# An antibody Fv at the binding pocket of FKBP1A

The starting design is an antibody Fv that sits across the ligand-binding pocket of the peptidyl-prolyl isomerase FKBP1A. Nothing here is measured: structures and binding effects alike are computational predictions.

Target sequence: MGVQVETITEGDGRTFPKKGQTVVVHYVGSLENGKKFDSSRDRNKPFKFIIGRCEVIRGWEEGVAQMSVGQRARLTCSPDFAYGATGHPGIIPPNATLTFDVELLRLE

Starting design: VH: EVTLKESGPALVKPTQTLTLTCTFSGFSLKKFPTEIGWIRQPPGKALEWLANIYSDDDKDYNPSLKNRLTISKDTSKNQVVLTMTNMDPVDTATYYCARAPFRILDVWGQGTMVTVSS VL: DIQMTQSPSSLSASVGDRVTITCLASEDIDDFLAWYQQKPGKAPKLLIYAADDLYSGVPSRFSGSGSGTDYTLTISSLQPEDFATYYCQQYYSSPFTFGGGTKVEIK

Computed backbone of the complex, before any changes:
Amino acid sequence: MGVQVETITEGDGRTFPKKGQTVVVHYVGSLENGKKFDSSRDRNKPFKFIIGRCEVIRGWEEGVAQMSVGQRARLTCSPDFAYGATGHPGIIPPNATLTFDVELLRLE
Amino acid sequence: EVTLKESGPALVKPTQTLTLTCTFSGFSLKKFPTEIGWIRQPPGKALEWLANIYSDDDKDYNPSLKNRLTISKDTSKNQVVLTMTNMDPVDTATYYCARAPFRILDVWGQGTMVTVSS
Amino acid sequence: DIQMTQSPSSLSASVGDRVTITCLASEDIDDFLAWYQQKPGKAPKLLIYAADDLYSGVPSRFSGSGSGTDYTLTISSLQPEDFATYYCQQYYSSPFTFGGGTKVEIK
Repeated sequence: MGVQVETITEGDGRTFPKKGQTVVVHYVGSLENGKKFDSSRDRNKPFKFIIGRCEVIRGWEEGVAQMSVGQRARLTCSPDFAYGATGHPGIIPPNATLTFDVELLRLE
Repeated sequence: EVTLKESGPALVKPTQTLTLTCTFSGFSLKKFPTEIGWIRQPPGKALEWLANIYSDDDKDYNPSLKNRLTISKDTSKNQVVLTMTNMDPVDTATYYCARAPFRILDVWGQGTMVTVSS
Repeated sequence: DIQMTQSPSSLSASVGDRVTITCLASEDIDDFLAWYQQKPGKAPKLLIYAADDLYSGVPSRFSGSGSGTDYTLTISSLQPEDFATYYCQQYYSSPFTFGGGTKVEIK
């Protein structure tokens, strides 16, 4: 199944992340029932990761790579592109589909 | 099995700098959402959050401690280090580290008692 | 900073009683609230996260409720092992503040 990327707000359409770049995002993560489990917006502090380094779940690696700077999108990640059969015990259930509202702020 | 253990001096003198090490196993700080927090508890008093360190090496500090705190990690040693400067007798407390996936403190160390006294 | 006001500060109860502890946030924390149990000389243990989600291994007699600024921990039928101090904590925004605690004592 993988990751579906649904645009909420268009980006510049030309500046896309390249492997090895630092990606700066805001995100809100939700379970399939809509309940939030995490939000960088509530912390008012963007999250950074290096794309292509497997620092984040596969759904983000592949989904954010399809986004241009300024784009806000909903990423729907199947379990194998998220935390899989293991989940994150106590917090993310096994075999959970996760939805992320991601805004690509900039590349560094 | 996830474990965390705090280590450091049991006794420090006023004005000295406290250095505490959290040694953990059963998880890695290299990947989101793995985070470590520090919390303290003075004897008979409430819990007080001190600092978090995140997988992207970002950090949050309790502003009430006015730049006395520094947190860092050494992922090769599975360690997080908290430094607290200018210790005062009111800083006498049990200090805990805890795993903080999504900032939720789900597994705690046993704590280490630190007494600040002449 | 978000203040967490916890009440009561202590209570006495008997085995089998229904116990309710409240936690009031100074501003909306969007259900980013956790409850912890702490027994004397021990580290706290997570009971509930996200206001009403039971952490793995926690008995079903524990439940959380509330939204916005008002949150409640309920123990439906108090057991001998439940005599402890309970803390709430918001993890909505830094600093991630705790309530003052509620000591639950045997009557």

Numbering runs sequentially along each chain, not by an antibody scheme. At the centre, heavy-chain F102 lies among target F37, D38, Y83, I91 and I92. Heavy-chain F32 rests against target Y27 and F47 and shares a backbone hydrogen bond with target E55. The light chain covers target K35, K36, D42 and the loop around G90. Each round mutates the current lead, the best design so far, and is judged against it.

## The pocket and its rim

Round 1 tests heavy-chain K30→S + light-chain S56→Q. The original residues only graze target E55 and G90, respectively. The variant is predicted to keep the affinity of the current lead and is not adopted. Both replacements remain peripheral, although the glutamine also brushes target P89, so there is probably little to gain or lose.

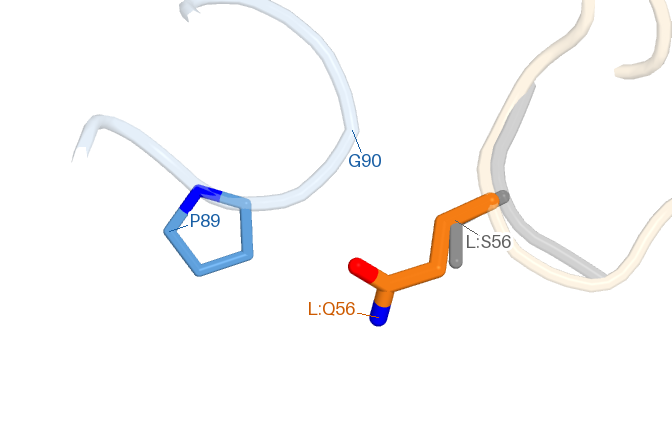
Light-chain S56→Q beside target P89 and G90, with the old side chain gray, the new one orange and target residues blue. Dashes in these pictures mark polar contacts in a single prediction; some don't hold up in repeat predictions, and the text doesn't count them.

Round 2 combines heavy-chain D60→S + R103→G. The aspartate forms a salt bridge with target K45, while the arginine pairs with target D38 and lies against the like-charged R43. The model returns severely impaired binding, and the pair is dropped. The variant cannot be placed reliably on the target. Losing two salt bridges could account for this, as could glycine loosening CDR-H3.

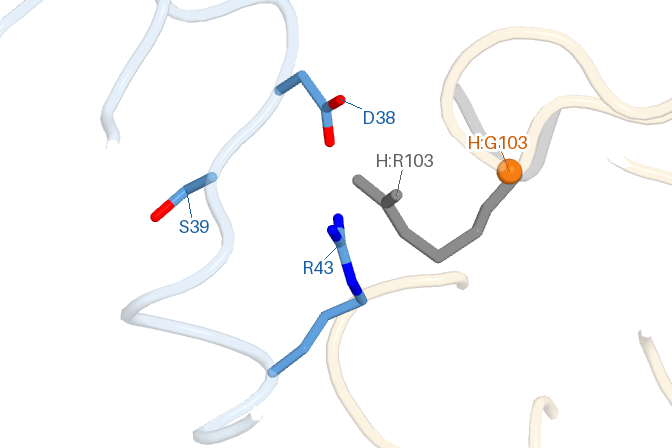
Heavy-chain R103→G with target D38, S39 and R43.

Round 3 makes heavy-chain P101→S + F102→M. The proline contacts target H88 and I91, and the phenylalanine occupies the largely hydrophobic centre. Interaction with the target is expected to be strongly disfavoured, so the current lead stands. No dependable bound structure emerges. Two rigid rings give way to flexible side chains, plausibly spoiling the fit, though their contributions cannot be separated.

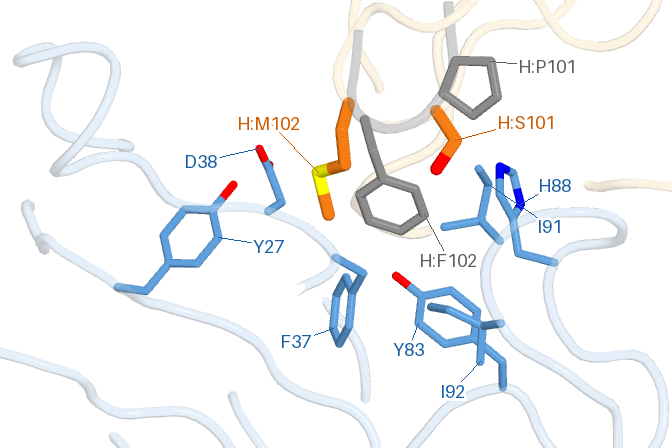
Heavy-chain P101→S + F102→M with target Y27, F37, D38, Y83, H88, I91 and I92.

Round 4 introduces heavy-chain K59→W + F102→R. The lysine hydrogen-bonds to target K45 through its backbone, and the phenylalanine has its central contacts. Taken together, the mutations appear to disfavour modelled binding greatly and are discarded. The binding geometry is again uncertain. Burying a charge among aromatic rings and isoleucines is a likely penalty, but the bulky tryptophan may also interfere.

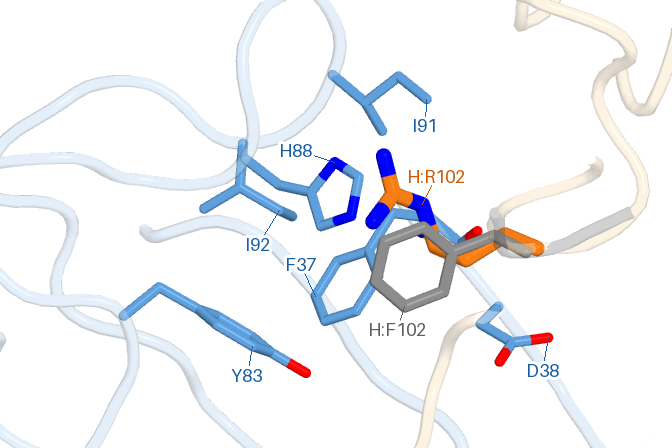
Heavy-chain F102→R, laid onto the earlier design's pose, with target F37, D38, Y83, H88, I91 and I92.

Round 5 tests heavy-chain R103→N alone, replacing the residue that reaches target D38 and R43. The binder shows a predicted loss in affinity relative to the current lead, which is retained. The short, neutral asparagine only skims target R43. In this setting, the lost salt bridge and packing seem to outweigh any relief from charge repulsion.

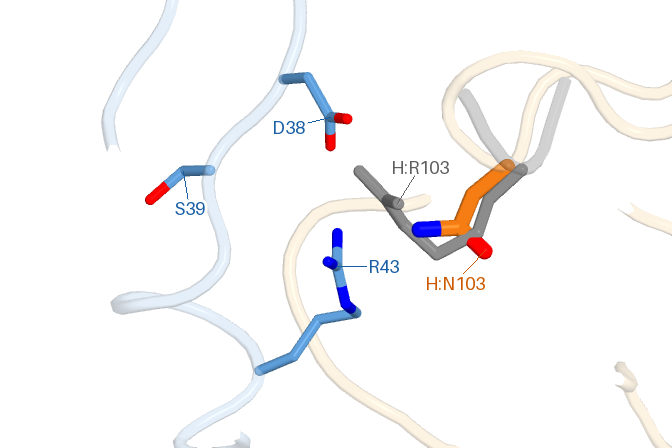
Heavy-chain R103→N with target D38, S39 and R43.

## Around target D42 and the outer loops

Round 6 makes light-chain Y92→H, where the CDR-L3 tyrosine leans on target D42. The variant is predicted to gain affinity and becomes the current lead. Histidine touches the same residue, so the contacts do not explain the gain. A smaller polar ring may simply suit the neighbouring carboxylate better.

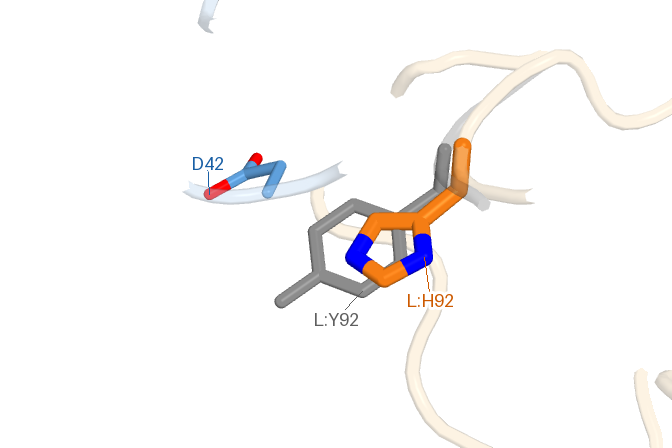
Light-chain Y92→H beside target D42.

Round 7 tries heavy-chain K30→A, shortening a lysine in marginal contact with target E55. The model indicates essentially unaltered binding, and the lysine stays. Alanine is just as marginal. Together with round 1, this suggests that the long, charged side chain contributes little.

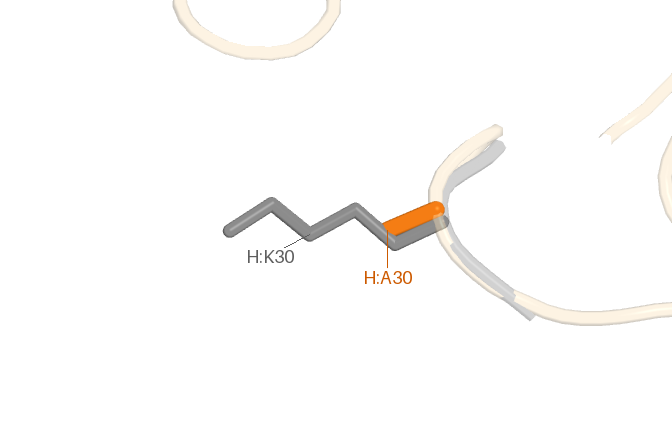
Heavy-chain K30→A, with no target residue close enough to draw.

Round 8 introduces light-chain F32→W in CDR-L1, where phenylalanine lies against target K36, D38, S39 and D42. Interaction with the target is predicted to be favoured, and the mutation is carried forward. Tryptophan contacts target K36, F37, D38 and D42 and hydrogen-bonds to D42. Its broader ring and NH donor probably suit this mixed polar and nonpolar surface.

The rest of the interface adjusts. Light-chain H92 gains a hydrogen bond to the backbone of target D42, light-chain D30 meets that same residue, and heavy-chain F102 reaches target H88. Meanwhile, heavy-chain D56 loses its contacts with target F47 and K48, and heavy-chain K59 its bond to target K45.

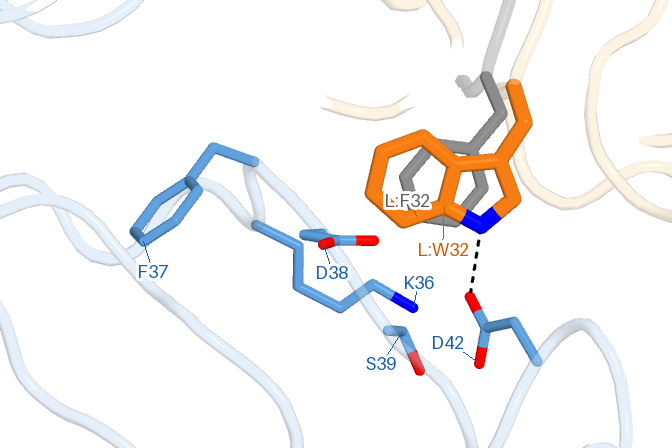
Light-chain F32→W with target K36, F37, D38, S39 and D42.

Round 9 tests light-chain S94→P, at a CDR-L3 position without persistent target contact. On its own, the mutation appears binding-neutral in the model and is not kept. Proline also stays clear of the target, and the loop seems to tolerate its restricted backbone.

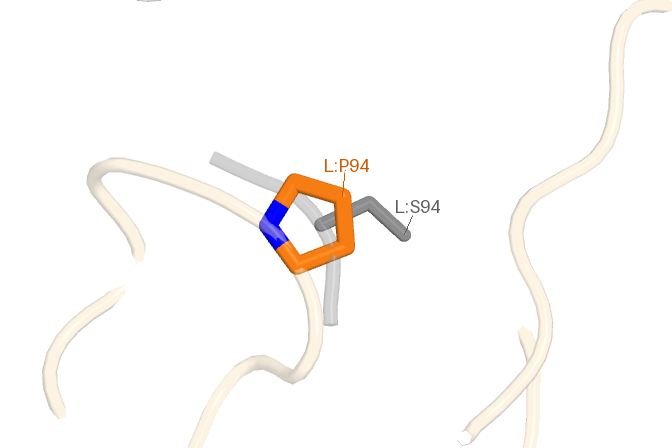
Light-chain S94→P, with no target residue close enough to draw.

Round 10 combines light-chain D30→E + P95→V. The aspartate forms a salt bridge with target K36 but also presses against the acidic D42, while the proline makes no lasting contact. The binder shows a computed gain in affinity, and both mutations enter the current lead. Glutamate stays near target D42 but loses the packing and the salt bridge, and valine makes no stable contact. These changes offer no clear explanation, and neither mutation can be credited alone.

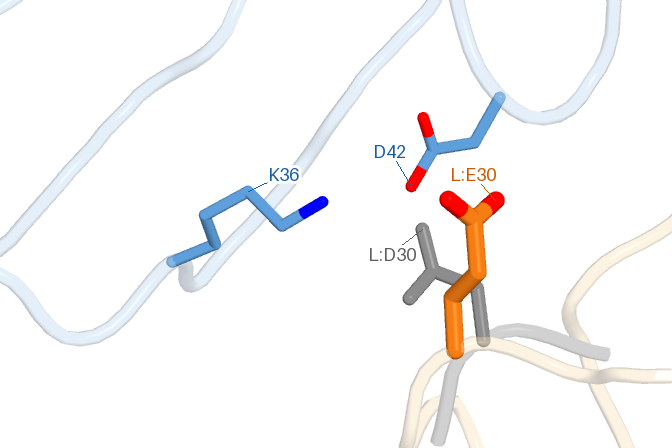
Light-chain D30→E with target K36 and D42.

Round 11 makes light-chain W32→K + Y49→V. The tryptophan spans target K36, F37, D38 and D42. The framework tyrosine covers target G90 and I91, hydrogen-bonding to the G90 backbone. The variant is predicted to lose a great deal of affinity and is set aside.

Lysine forms a salt bridge with target D42 but sits against the like-charged K36, and valine scarcely reaches target G90. Heavy-chain K31 and P33 also lose their packing against target E55 and H88. Light-chain E30 now pairs with target K36, and heavy-chain K59 regains its backbone bond, but these polar contacts apparently cannot replace two aromatic surfaces.

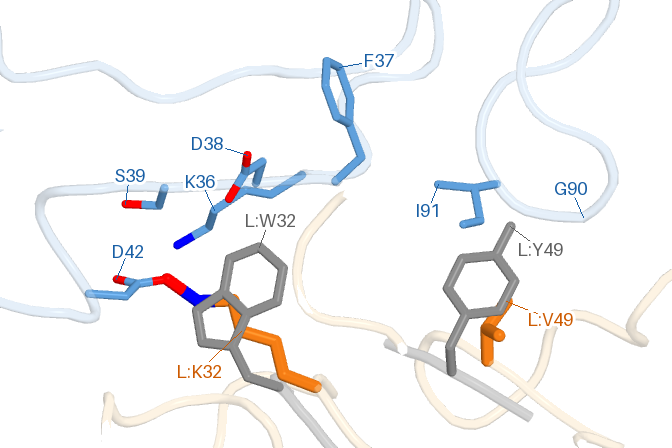
Light-chain W32→K + Y49→V with target K36, F37, D38, S39, D42, G90 and I91.

Round 12 tests light-chain E30→D + H92→F. The glutamate lies near target D42 and the histidine touches it. The model reports greatly impaired binding, so neither mutation is kept. Aspartate restores the salt bridge to target K36, and phenylalanine still meets D42. Heavy-chain K31 and P33 lose the same packing as in round 11, while heavy-chain P101 gains target H88. Phenylalanine's lack of polar atoms may matter beside a carboxylate, but the shorter acid could share the blame.

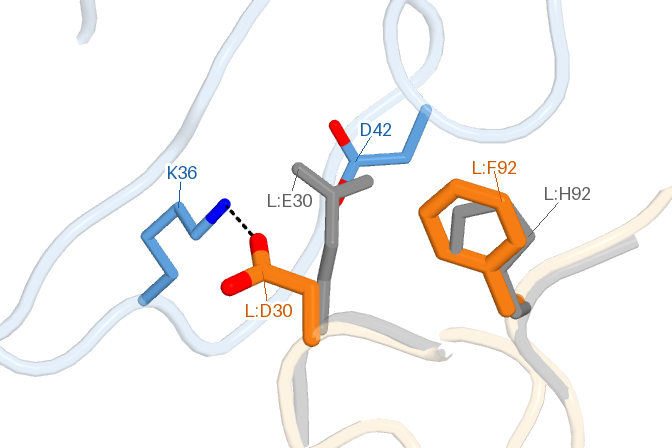
Light-chain E30→D + H92→F with target K36 and D42.

## The charged flanks and the G90 loop

Round 13 introduces heavy-chain D58→A, where the CDR-H2 aspartate forms a salt bridge with target K45. Interaction is expected to be disfavoured, and the aspartate stays. Alanine makes only glancing contact with the lysine, suggesting that this charge pair is useful even with heavy-chain D60 nearby.

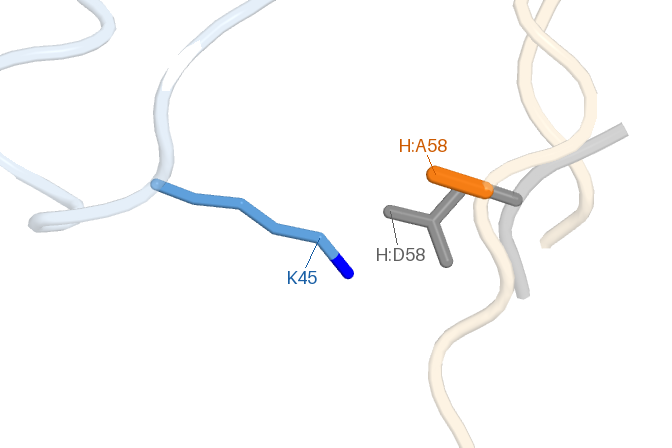
Heavy-chain D58→A beside target K45.

Round 14 pairs heavy-chain K31→I + T34→S in CDR-H1. The lysine rests on target E55, and the threonine grazes target H88. Together the mutations appear neutral for predicted binding, leaving the current lead unchanged. Isoleucine brushes target C54 and E55, and serine has no persistent contact. Heavy-chain D56 and P101 pick up packing against target F47 and H88, respectively, perhaps offsetting these small losses.

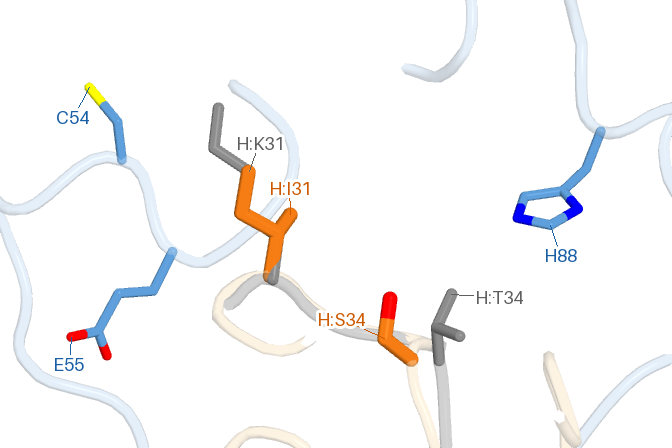
Heavy-chain K31→I + T34→S with target C54, E55 and H88.

Round 15 tests light-chain W32→F, at the ring that covers target K36, F37 and D38 and hydrogen-bonds to D42. The binder shows a predicted loss in affinity, so tryptophan is retained. Phenylalanine keeps the first three contacts but loses target D42. Heavy-chain F32 gains target V56 and W60, while heavy-chain K31 and P33 lose target E55 and H88. The result mirrors round 8 and supports a role for the indole's reach and hydrogen bond.

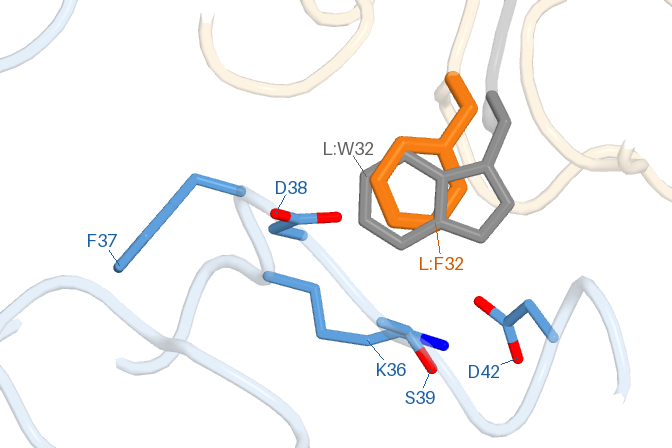
Light-chain W32→F with target K36, F37, D38, S39 and D42.

Round 16 combines heavy-chain R103→N + light-chain Y55→F. In the current lead, the arginine lies against the like-charged target R43, and the tyrosine rests on target G90. The variant is predicted to gain affinity, and both mutations are adopted. Asparagine lightly touches target D38 and R43, phenylalanine preserves the G90 contact, and light-chain E30 settles against target D42.

The same asparagine lowers predicted affinity in round 5, but there it removes a salt bridge to target D38 that the arginine no longer makes here. Removing the charge may now mainly relieve repulsion. The gain could also come from the phenylalanine, which is never tested alone.

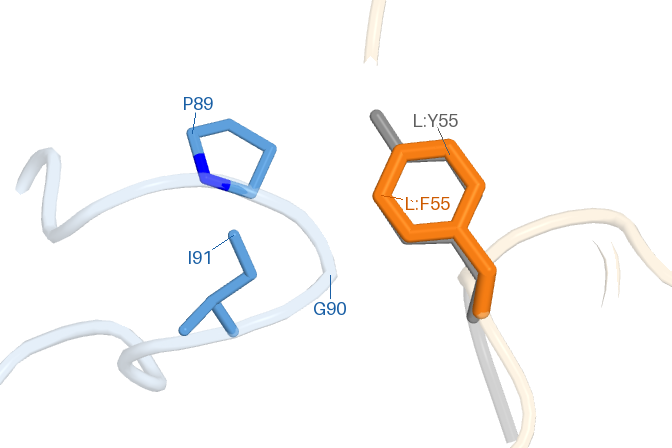
Light-chain Y55→F with target P89, G90 and I91.

Round 17 makes heavy-chain N103→E, where asparagine sits loosely beside target D38 and R43. The model gives essentially unaltered binding, and asparagine stays. Glutamate lies against target R43, but attraction to that residue may be cancelled by repulsion from target D38.

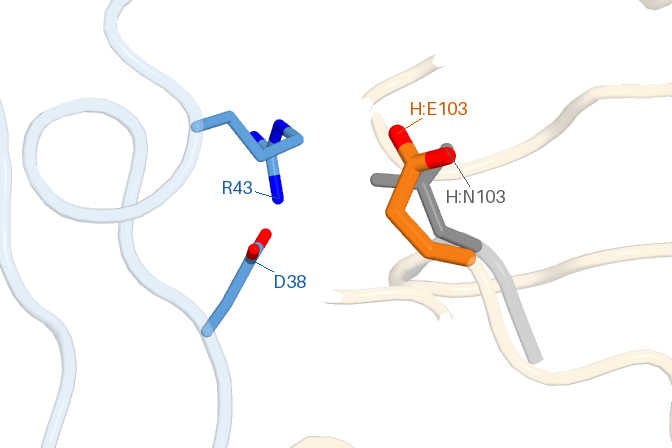
Heavy-chain N103→E with target D38 and R43.

## The whole interface

The best design is the lead from round 16, predicted to bind far better than the start and modelled with a confident interface. It carries heavy-chain R103→N and light-chain D30→E + F32→W + Y55→F + Y92→H + P95→V.

Final design: VH: EVTLKESGPALVKPTQTLTLTCTFSGFSLKKFPTEIGWIRQPPGKALEWLANIYSDDDKDYNPSLKNRLTISKDTSKNQVVLTMTNMDPVDTATYYCARAPFNILDVWGQGTMVTVSS VL: DIQMTQSPSSLSASVGDRVTITCLASEDIEDWLAWYQQKPGKAPKLLIYAADDLFSGVPSRFSGSGSGTDYTLTISSLQPEDFATYYCQQYHSSVFTFGGGTKVEIK

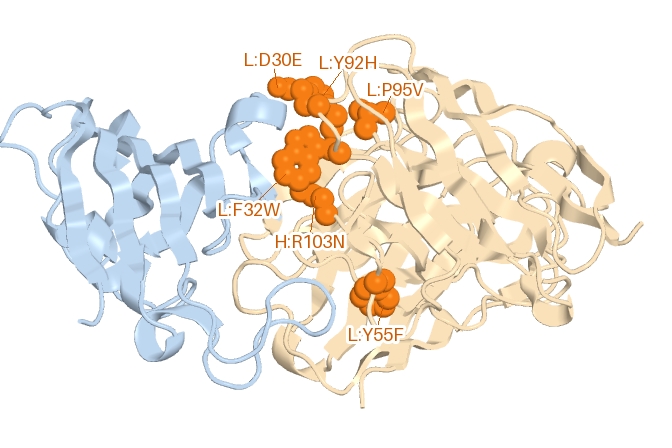
The final complex, with the target pale blue, the binder pale orange and side chains that differ from the start as orange spheres.

The predictions favour a core of rings against FKBP1A: heavy-chain P101 and F102 at the pocket, and light-chain Y49 over target G90 and I91. The evidence for these comes from paired mutations. Heavy-chain F32, P33 and I104 add packing but are untested, and light-chain position 55 can do without a hydroxyl.

Beside target D42, the preference is for rings that can hydrogen-bond, namely light-chain W32 and H92, each supported by a single mutation. Target K45 favours an acidic partner at heavy-chain D58. Heavy-chain D60 joins that pairing, and light-chain D52 and D53 similarly meet target K35. Not every salt bridge is needed, since the best design has none at light-chain position 30 or heavy-chain position 103, where the preferred residue may depend on the surrounding design.

The predictions argue against replacing the core rings with small, flexible or charged side chains, putting purely nonpolar rings beside target D42, or removing the acid at heavy-chain position 58. They show little to gain from the substitutions tried at heavy-chain positions 30, 31 and 34 or light-chain positions 56 and 94.